# Fitting an antibody to a YrhB domain

A surface that sets aromatic and aliphatic side chains beside charged and polar ones poses a chemical problem: a binder must cover the greasy parts without cutting the polar groups off from water or another partner. Here that surface belongs to a YrhB domain-containing protein from Chromobacterium violaceum, and the binder is an antibody Fv.

Target sequence: MKVEDALVMARDYIAKNIPPSSNGGRFVIVLDGIAEEDDGWFFPYQTEKFLETKDLQFSVVGNWPVFVSKDGRIGLRRFGAPFSPKLEE

Starting design: VH: EVQLVESGGGLVRPGRSLRLSCTVSGFNVSAGDMSWVRQAPGKGLEWISFIMSGYPGPTKEYAASVKGRFTISRDDSKNIAYLQMNSLKTEDTAVYYCTRFEYNSDSGDDEHKRYVWGQGTTVTVSS VL: DIQMTQSPSSLSASVGDRVTITCRTSQDISNYLAWYQQKPGKAPKLLIFDASSLFTGVPSRFSGSGSGTVFTLTISSLQPEDFAAYYCQQLRRLPLTFGQGTRLEIK

Predicted complex (target, then binder):
Amino acid sequence: MKVEDALVMARDYIAKNIPPSSNGGRFVIVLDGIAEEDDGWFFPYQTEKFLETKDLQFSVVGNWPVFVSKDGRIGLRRFGAPFSPKLEE
Amino acid sequence: EVQLVESGGGLVRPGRSLRLSCTVSGFNVSAGDMSWVRQAPGKGLEWISFIMSGYPGPTKEYAASVKGRFTISRDDSKNIAYLQMNSLKTEDTAVYYCTRFEYNSDSGDDEHKRYVWGQGTTVTVSS
Amino acid sequence: DIQMTQSPSSLSASVGDRVTITCRTSQDISNYLAWYQQKPGKAPKLLIFDASSLFTGVPSRFSGSGSGTVFTLTISSLQPEDFAAYYCQQLRRLPLTFGQGTRLEIK
């Protein structure tokens, strides 16, 4: 799996599974924050309003990034934690 | 007790580099936003850098005075925040404080964890 | 960037006086404002958060008020230990800018 494919999966995951913030609206992937590990990629996300305005009222803190494994599993993963969500294909 | 302790300050020549560390105790560094604030001799407070809670990455911000030269980072496993200072100039001479400012009501932290200052570390850039 | 302007820049007052320091912002920051006291050679200490909330352990002679773009810090009866610099900081938008400071001198 290539990172471009994983990015599509991560965007779809956010659209389906992560409801918009009450203050900040919809979430988008922070492209400059995408990180690769041996087993997959982290896709951090933040509200679009915060990224556009820098208004902290719209920000969300403590959210775990979307992780996409190279074998096609996807879910939220804290950096440094084991990843064992069900495989989504 | 929540504490922030800065280290790594010293005397350096212009154009050189220095890395400051901020050791965090009493809470997890990943649980809140971290900032660096500096104060030049006889001057006011200047916010210079910010790293947002959660996954380290491009949720970092910099004051125009340091952007492109300074890099904020953290190591959640060691509970430490860093400020890498490259291409140092004499105007970077200051006391550097690491700080935590939690203004977001969603954090759930009490005031003792929301507004925390270290005691500062002194950086002197002189030829 | 949100500009933070404190007035006065310096002030001399006597013990027992009522002192007011004003912070004006270039944009609406709601109540996301903190006031700090700083003594020479020391880190700043929080006095007021959320514009008007007194931080634990701060003497009740300190109070904060305001919302939006104009904020005040008031010391109701000045004490000798209140000789310090005072700063406002907005916490609504990055960068988290400070006022230029107010130096309070006791006469």

Every structure and outcome described here is a computed prediction, unverified by experiment. Residues are numbered sequentially along each chain, not by an antibody convention. Each variant is built on and compared with the working design, meaning the best so far.

## CDR-L3 and the neighbouring heavy-chain loops

Q: Is light-chain R93->M predicted to improve on the starting design?

A: No, the two are roughly equal, and the starting design stays. In CDR-L3, arginine lies against target K54 and D55 and forms a salt bridge with D55. Methionine keeps only the packing against D55, which suggests that this salt bridge is dispensable.

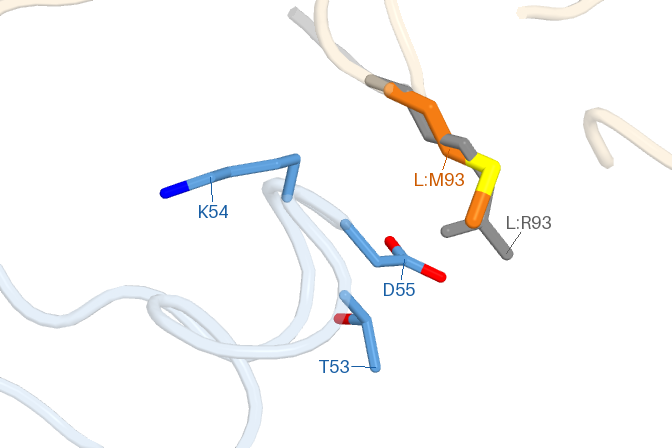
Light-chain R93->M beside target T53, K54 and D55, with the old side chain gray, the new one orange and the target residues blue. Each close-up shows one of several predicted models, with close polar atoms joined by dashes; a bond that most other predictions lack is treated as absent in the text.

Q: What do heavy-chain D33->E and Y103->P do to complex formation?

A: They are predicted to disfavour it and are dropped. Position 33, in CDR-H1, only grazes target V61 with either acid. In CDR-H3, proline loses the tyrosine's contact with target L56. The pose shifts, and heavy-chain M52 meets target S59. Proline may distort the loop, though the pair leaves the cause open.

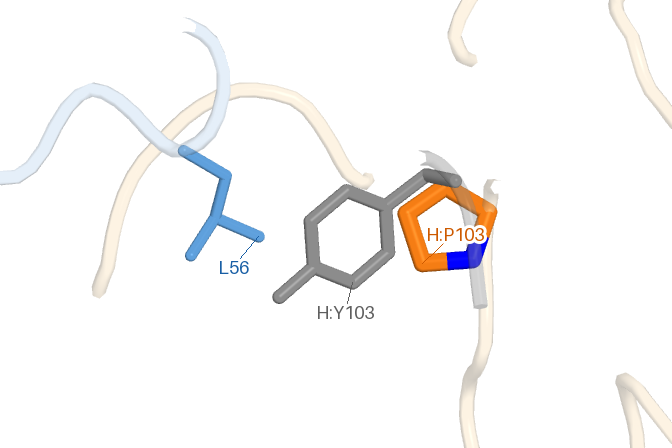
Heavy-chain Y103->P beside target L56.

Q: Do heavy-chain N104->H and light-chain R93->K make a better or a worse binder?

A: A better one, by prediction, and both enter the working design. In CDR-H3, asparagine has no lasting contact, whereas histidine hydrogen-bonds to target S59 and rests against S59 and V61. Lysine keeps the packing against target K54 and D55 without the salt bridge. A polar ring plausibly suits a hydroxyl next to a valine, but neither mutation is tested alone.

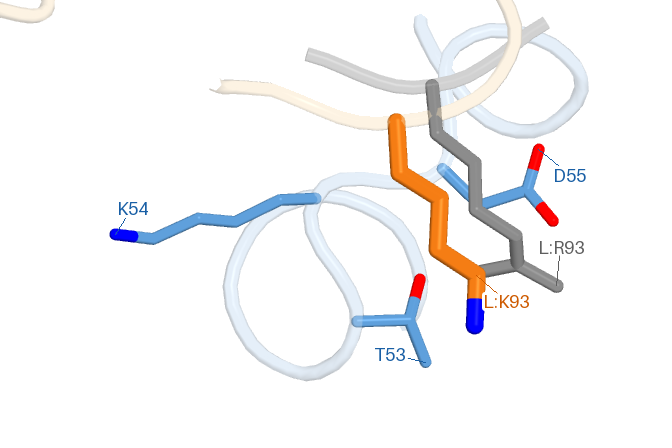
Light-chain R93->K beside target T53, K54 and D55.

Q: Is heavy-chain H104->A with light-chain R92->G predicted to be an improvement?

A: No, a large step backward, and neither is kept. Alanine removes the ring that meets target S59 and V61. Glycine replaces an arginine that pairs with target D55 and makes a backbone hydrogen bond to target L56. Either loss could matter, but the variant cannot be placed reliably on the target, so its contacts are unknown.

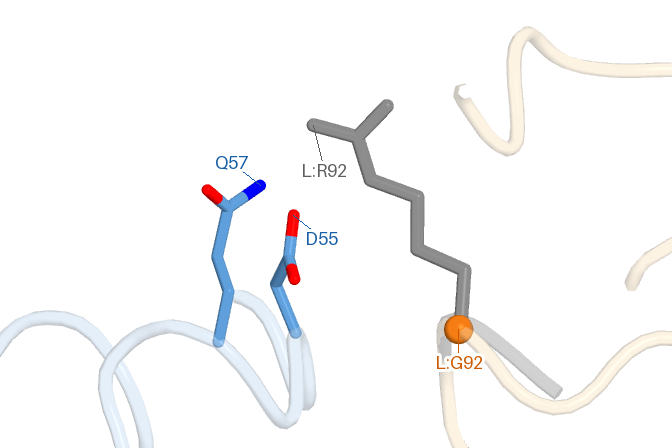
Light-chain R92->G beside target D55 and Q57.

Q: How does heavy-chain D33->Y affect complex formation?

A: It is predicted to be disfavoured, so aspartate stays. Unlike aspartate, tyrosine engages the target steadily, hydrogen-bonding to S59 and touching V61, while heavy-chain F101 gains contact with target L56. However, heavy-chain H104 loses its own bond to target S59 and its contact with V61. The two rings appear to compete for one spot.

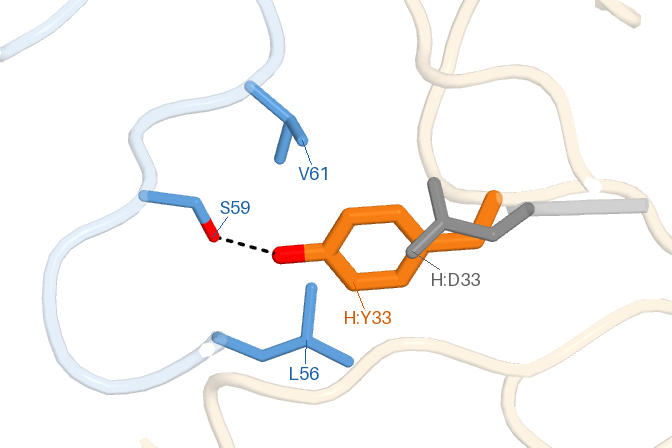
Heavy-chain D33->Y beside target L56, S59 and V61.

Q: Does heavy-chain M52->Y with light-chain R92->V and K93->D give a better or a worse binder?

A: A far worse one is predicted, and all three are dropped. No dependable pose emerges, so only the old contacts offer clues. Methionine, in CDR-H2, sits against target F50, S59 and V61, where tyrosine may be too bulky. The light-chain mutations remove two positive charges beside target D55 and add a negative one that could repel it.

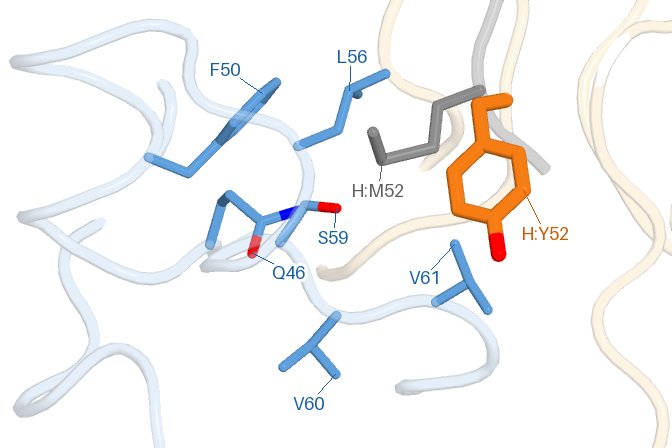
Heavy-chain M52->Y, laid onto the earlier design's pose, near target F50, L56, S59 and V61.

## Around target F50 and L56

Q: Is light-chain L94->F predicted to improve on the working design?

A: No, it is a large step backward, and leucine stays. Phenylalanine keeps the leucine's contacts with target F50 and K54, including the backbone hydrogen bond to K54, and adds target L56. Elsewhere, heavy-chain P56 loses target P65. The local contacts do not explain so large a drop; the bigger ring may disturb how the antibody sits.

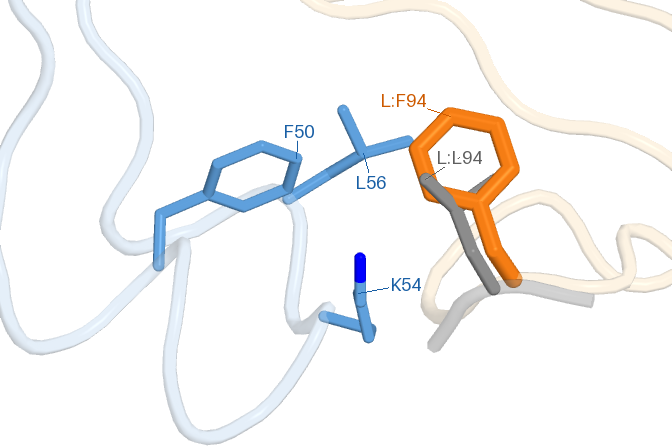
Light-chain L94->F beside target F50, K54 and L56.

Q: What does heavy-chain T59->Y do to complex formation?

A: It is predicted to favour it, and tyrosine joins the working design. At this CDR-H2 position, threonine reaches only target F50, while tyrosine spans target V30, F50, L51 and K54. This lone mutation earns the credit, probably because its ring covers nonpolar surface beyond a short side chain's reach.

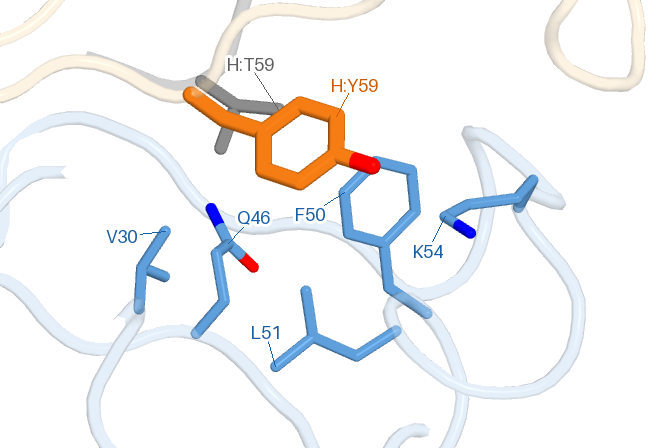
Heavy-chain T59->Y beside target V30, F50, L51 and K54.

Q: Is the binder better or worse with heavy-chain F101->M and light-chain K93->R and L94->Q?

A: It is predicted to be far worse, and none is kept. Methionine gives up a faint CDR-H3 contact with target L56. Arginine restores the salt bridge to target D55 and hydrogen-bonds to the backbone of target T53. Glutamine keeps the backbone bond but loses target F50 and L56. Heavy-chain Y59 and H104 also stop packing against target K54 and S59, respectively. The new polar bonds apparently cannot repay the lost packing.

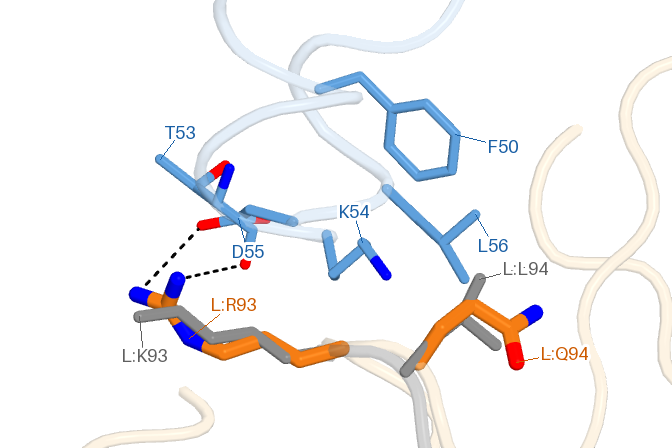
Light-chain K93->R and L94->Q beside target F50, T53, K54, D55 and L56.

## CDR-H2 and CDR-H3

Q: Are heavy-chain S53->G and Y103->H predicted to be an improvement?

A: No, the result is roughly equal, and the working design stands. Position 53, in CDR-H2, just brushes target V61 either way. Histidine keeps the tyrosine's contact with target L56 but loses both the packing against target Q57 and the hydrogen bond to its backbone, suggesting that those add little.

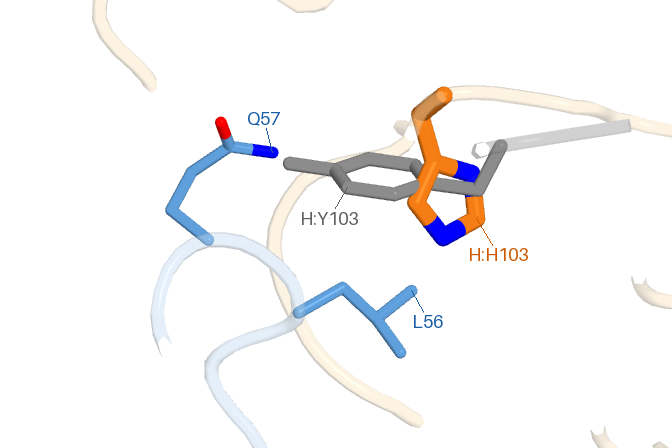
Heavy-chain Y103->H beside target L56 and Q57.

Q: How do heavy-chain M52->G and Y59->T affect complex formation?

A: It is predicted to be disfavoured, so both are dropped. Glycine forfeits the methionine's contacts with target F50, S59 and V61, and threonine shrinks the tyrosine's footprint to target F50. Heavy-chain E61 and light-chain L94 gain packing against target K54, but L94 leaves target L56, and heavy-chain Y103 loses its bond to target Q57. Undoing the helpful tyrosine probably contributes; the methionine's share is unclear.

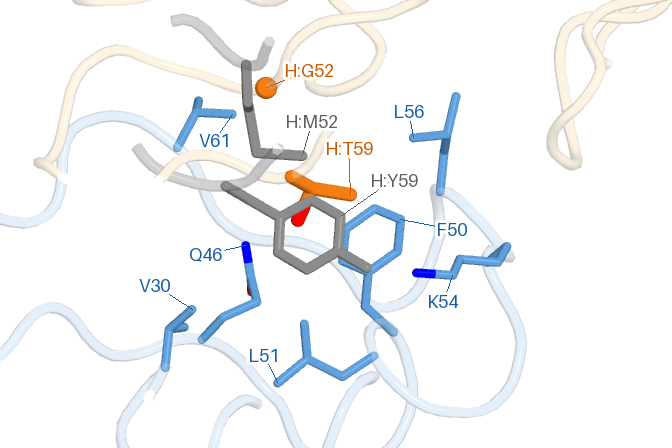
Heavy-chain Y59->T and M52->G near target V30, F50, L51, K54 and V61.

Q: Do heavy-chain G32->S, S53->P and Y55->F make a better or a worse binder?

A: A better binder is predicted, and all three are carried forward. Position 32, in CDR-H1, has no stable contact before or after. Proline turns a glancing touch on target V61 into packing, and the CDR-H2 ring at 55 trades target P65 for F79. Heavy-chain P56 gains target A35, while heavy-chain M52, Y59 and H104 lose packing against target V61, K54 and S59, respectively. Proline may hold the loop in a useful shape, but its effect is not isolated.

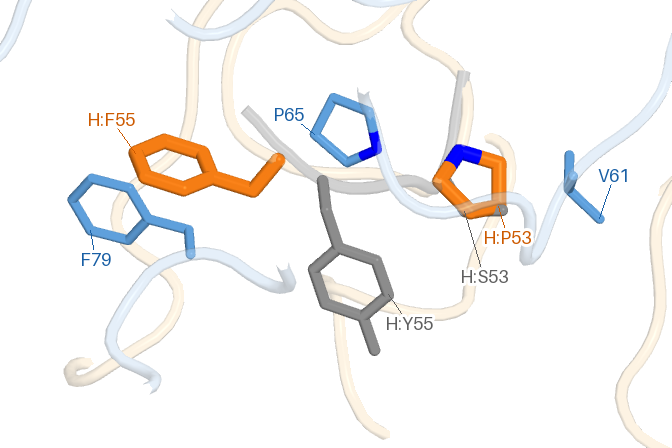
Heavy-chain Y55->F and S53->P beside target V61, P65 and F79.

## Where both chains meet target L56

Q: Are heavy-chain Y103->W and H104->F with light-chain L96->Y predicted to improve the working design?

A: No, they are a large step backward and are discarded. Tryptophan still covers target L56 and Q57 but lacks the bond to the Q57 backbone. Phenylalanine keeps target V61 and adds L56, but cannot hydrogen-bond to S59. Tyrosine at 96 presses on target L56, which leucine only skims. Light-chain R92 loses its backbone bond to that residue and light-chain L94 its packing there, so the larger rings may be crowding out existing contacts.

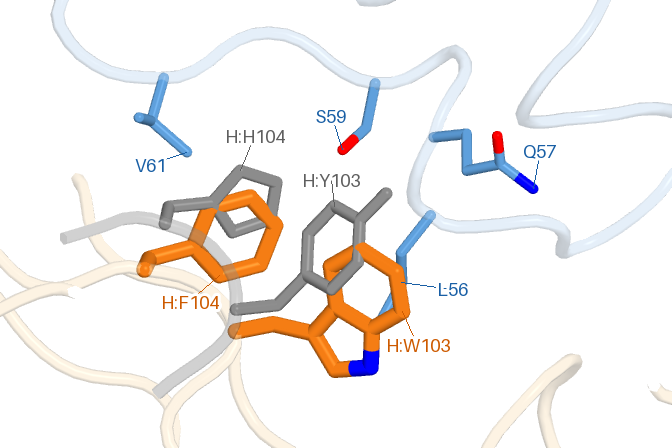
Heavy-chain Y103->W and H104->F beside target L56, Q57, S59 and V61.

Q: What does heavy-chain Y103->I do to complex formation?

A: It is predicted to leave it essentially unaffected, and tyrosine stays. Like histidine earlier, isoleucine holds target L56 and lets go of target Q57. This single mutation strengthens the inference that position 103 needs neither a ring nor that hydrogen bond.

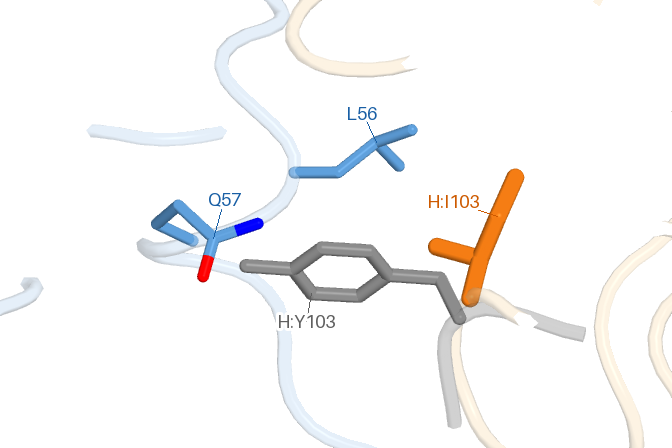
Heavy-chain Y103->I beside target L56 and Q57.

Q: Do heavy-chain F50->M and light-chain L94->Y give a better or a worse binder?

A: A worse one, as modelled, so neither is kept. In CDR-H2, methionine loses the phenylalanine's contact with target L56. Tyrosine retains the leucine's packing against target F50 and L56 and its backbone bond to K54, and heavy-chain Y59 gains target V30. Lost packing or extra bulk at 94 could be responsible.

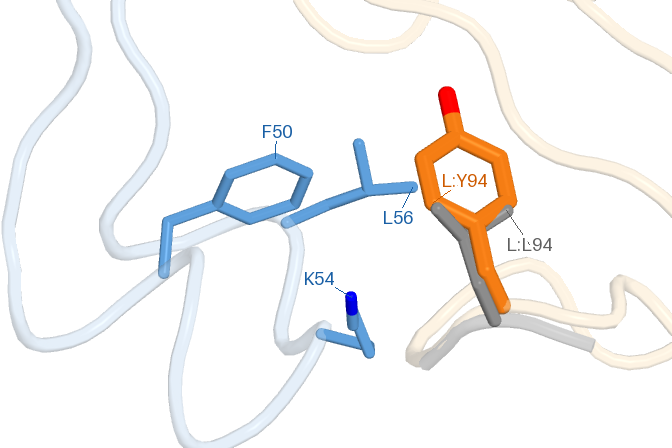
Light-chain L94->Y beside target F50, K54 and L56.

## The tip of CDR-H2 and other loop positions

Q: Is heavy-chain G57->S with light-chain L94->E predicted to be an improvement?

A: No, a large step backward, and both are dropped. Glycine hardly meets target G33 and P44, whereas serine rests on G33 and hydrogen-bonds to its backbone. Heavy-chain M52 gains target V61, and heavy-chain Y59 bonds to target K54. Glutamate keeps the backbone bond and lies against target K54, but abandons target F50 and L56. As with glutamine, a polar group seems poorly suited to that greasy pair.

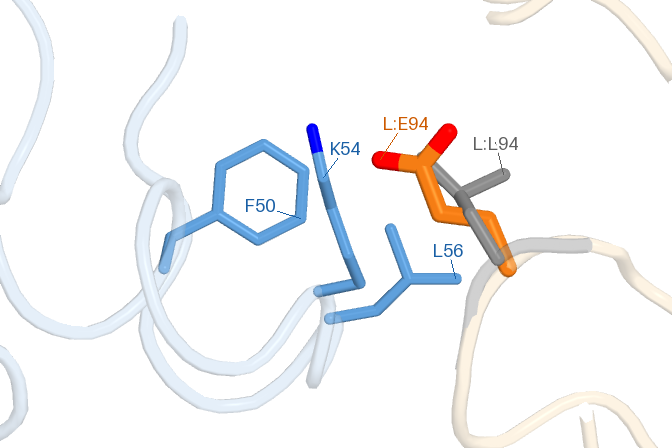
Light-chain L94->E beside target F50, K54 and L56.

Q: How do heavy-chain F55->R and E102->D affect complex formation?

A: It is predicted to be favoured, and both join the working design. Arginine lies against target F79 as phenylalanine does, possibly adding a cation–π attraction. Neither acid at 102 has a steady target contact, though shortening it could reshape CDR-H3. Light-chain R92 gains packing and a hydrogen bond with target Q57, while heavy-chain F50 loses target L56. The benefit may be indirect and cannot be assigned to either mutation.

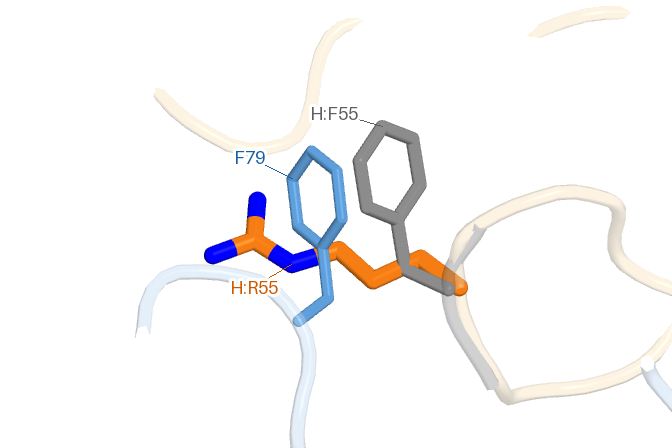
Heavy-chain F55->R beside target F79.

Q: Is the binder better or worse with heavy-chain P56->K and light-chain L94->I?

A: It is predicted to be worse, and neither is kept. Lysine retains the proline's contacts with target F42 and F79, loses A35 and forms a salt bridge with target E37. Isoleucine reproduces the leucine's contacts. Heavy-chain F50 regains target L56, and light-chain R92 loses packing against target Q57. The contacts offer no clear cause; proline's rigidity or leucine's exact shape may matter.

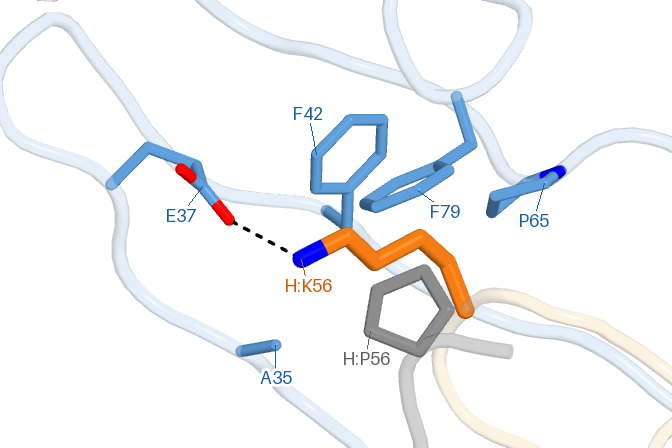
Heavy-chain P56->K beside target A35, E37, F42, P65 and F79.

## The whole interface

The best design overall is predicted to be far better than the start. It carries heavy-chain G32->S, S53->P, Y55->R, T59->Y, E102->D and N104->H, with light-chain R93->K.

Final design: VH: EVQLVESGGGLVRPGRSLRLSCTVSGFNVSASDMSWVRQAPGKGLEWISFIMPGRPGPYKEYAASVKGRFTISRDDSKNIAYLQMNSLKTEDTAVYYCTRFDYHSDSGDDEHKRYVWGQGTTVTVSS VL: DIQMTQSPSSLSASVGDRVTITCRTSQDISNYLAWYQQKPGKAPKLLIFDASSLFTGVPSRFSGSGSGTVFTLTISSLQPEDFAAYYCQQLRKLPLTFGQGTRLEIK

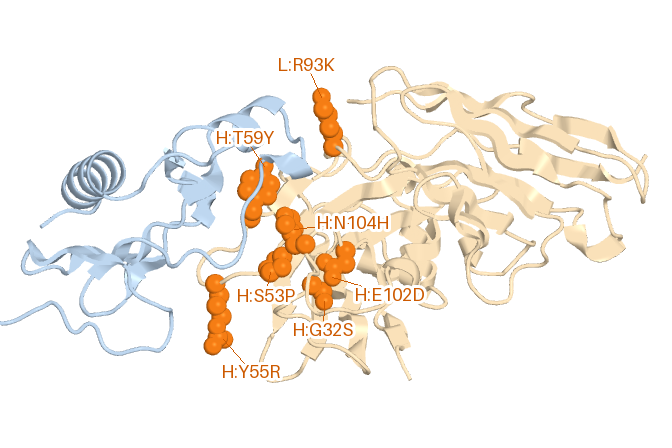
The whole final complex, with the target pale blue, the binder pale orange and the side chains that differ from the start as orange spheres.

The predictions favour close nonpolar cover of target F50 and L56. Light-chain position 94 prefers leucine: every variant replacing it fares worse, although only phenylalanine is tested alone. Heavy-chain M52 also meets target F50, and heavy-chain Y59, the one individually isolated gain, extends the cover to target V30 and L51. Heavy-chain position 103 accepts tyrosine, histidine or isoleucine, all touching target L56.

Around this core, the favoured design makes backbone hydrogen bonds from light-chain R92 and L94 to target L56 and K54. Light-chain R92 pairs with target D55 and heavy-chain framework E61 with target K54, while a salt bridge from light-chain position 93 appears optional. Heavy-chain H104 offers a polar ring to target S59 and V61. Heavy-chain P53, R55 and P56, two rigid prolines flanking a long cation, cover target V61, F79, A35 and F42.

The predictions argue against polar or aromatic residues at light-chain 94, crowding target L56, adding a rival to heavy-chain H104, or removing that histidine together with light-chain R92. Several variants gain a hydrogen bond or salt bridge and still fall behind, so each new contact should be weighed against those it displaces.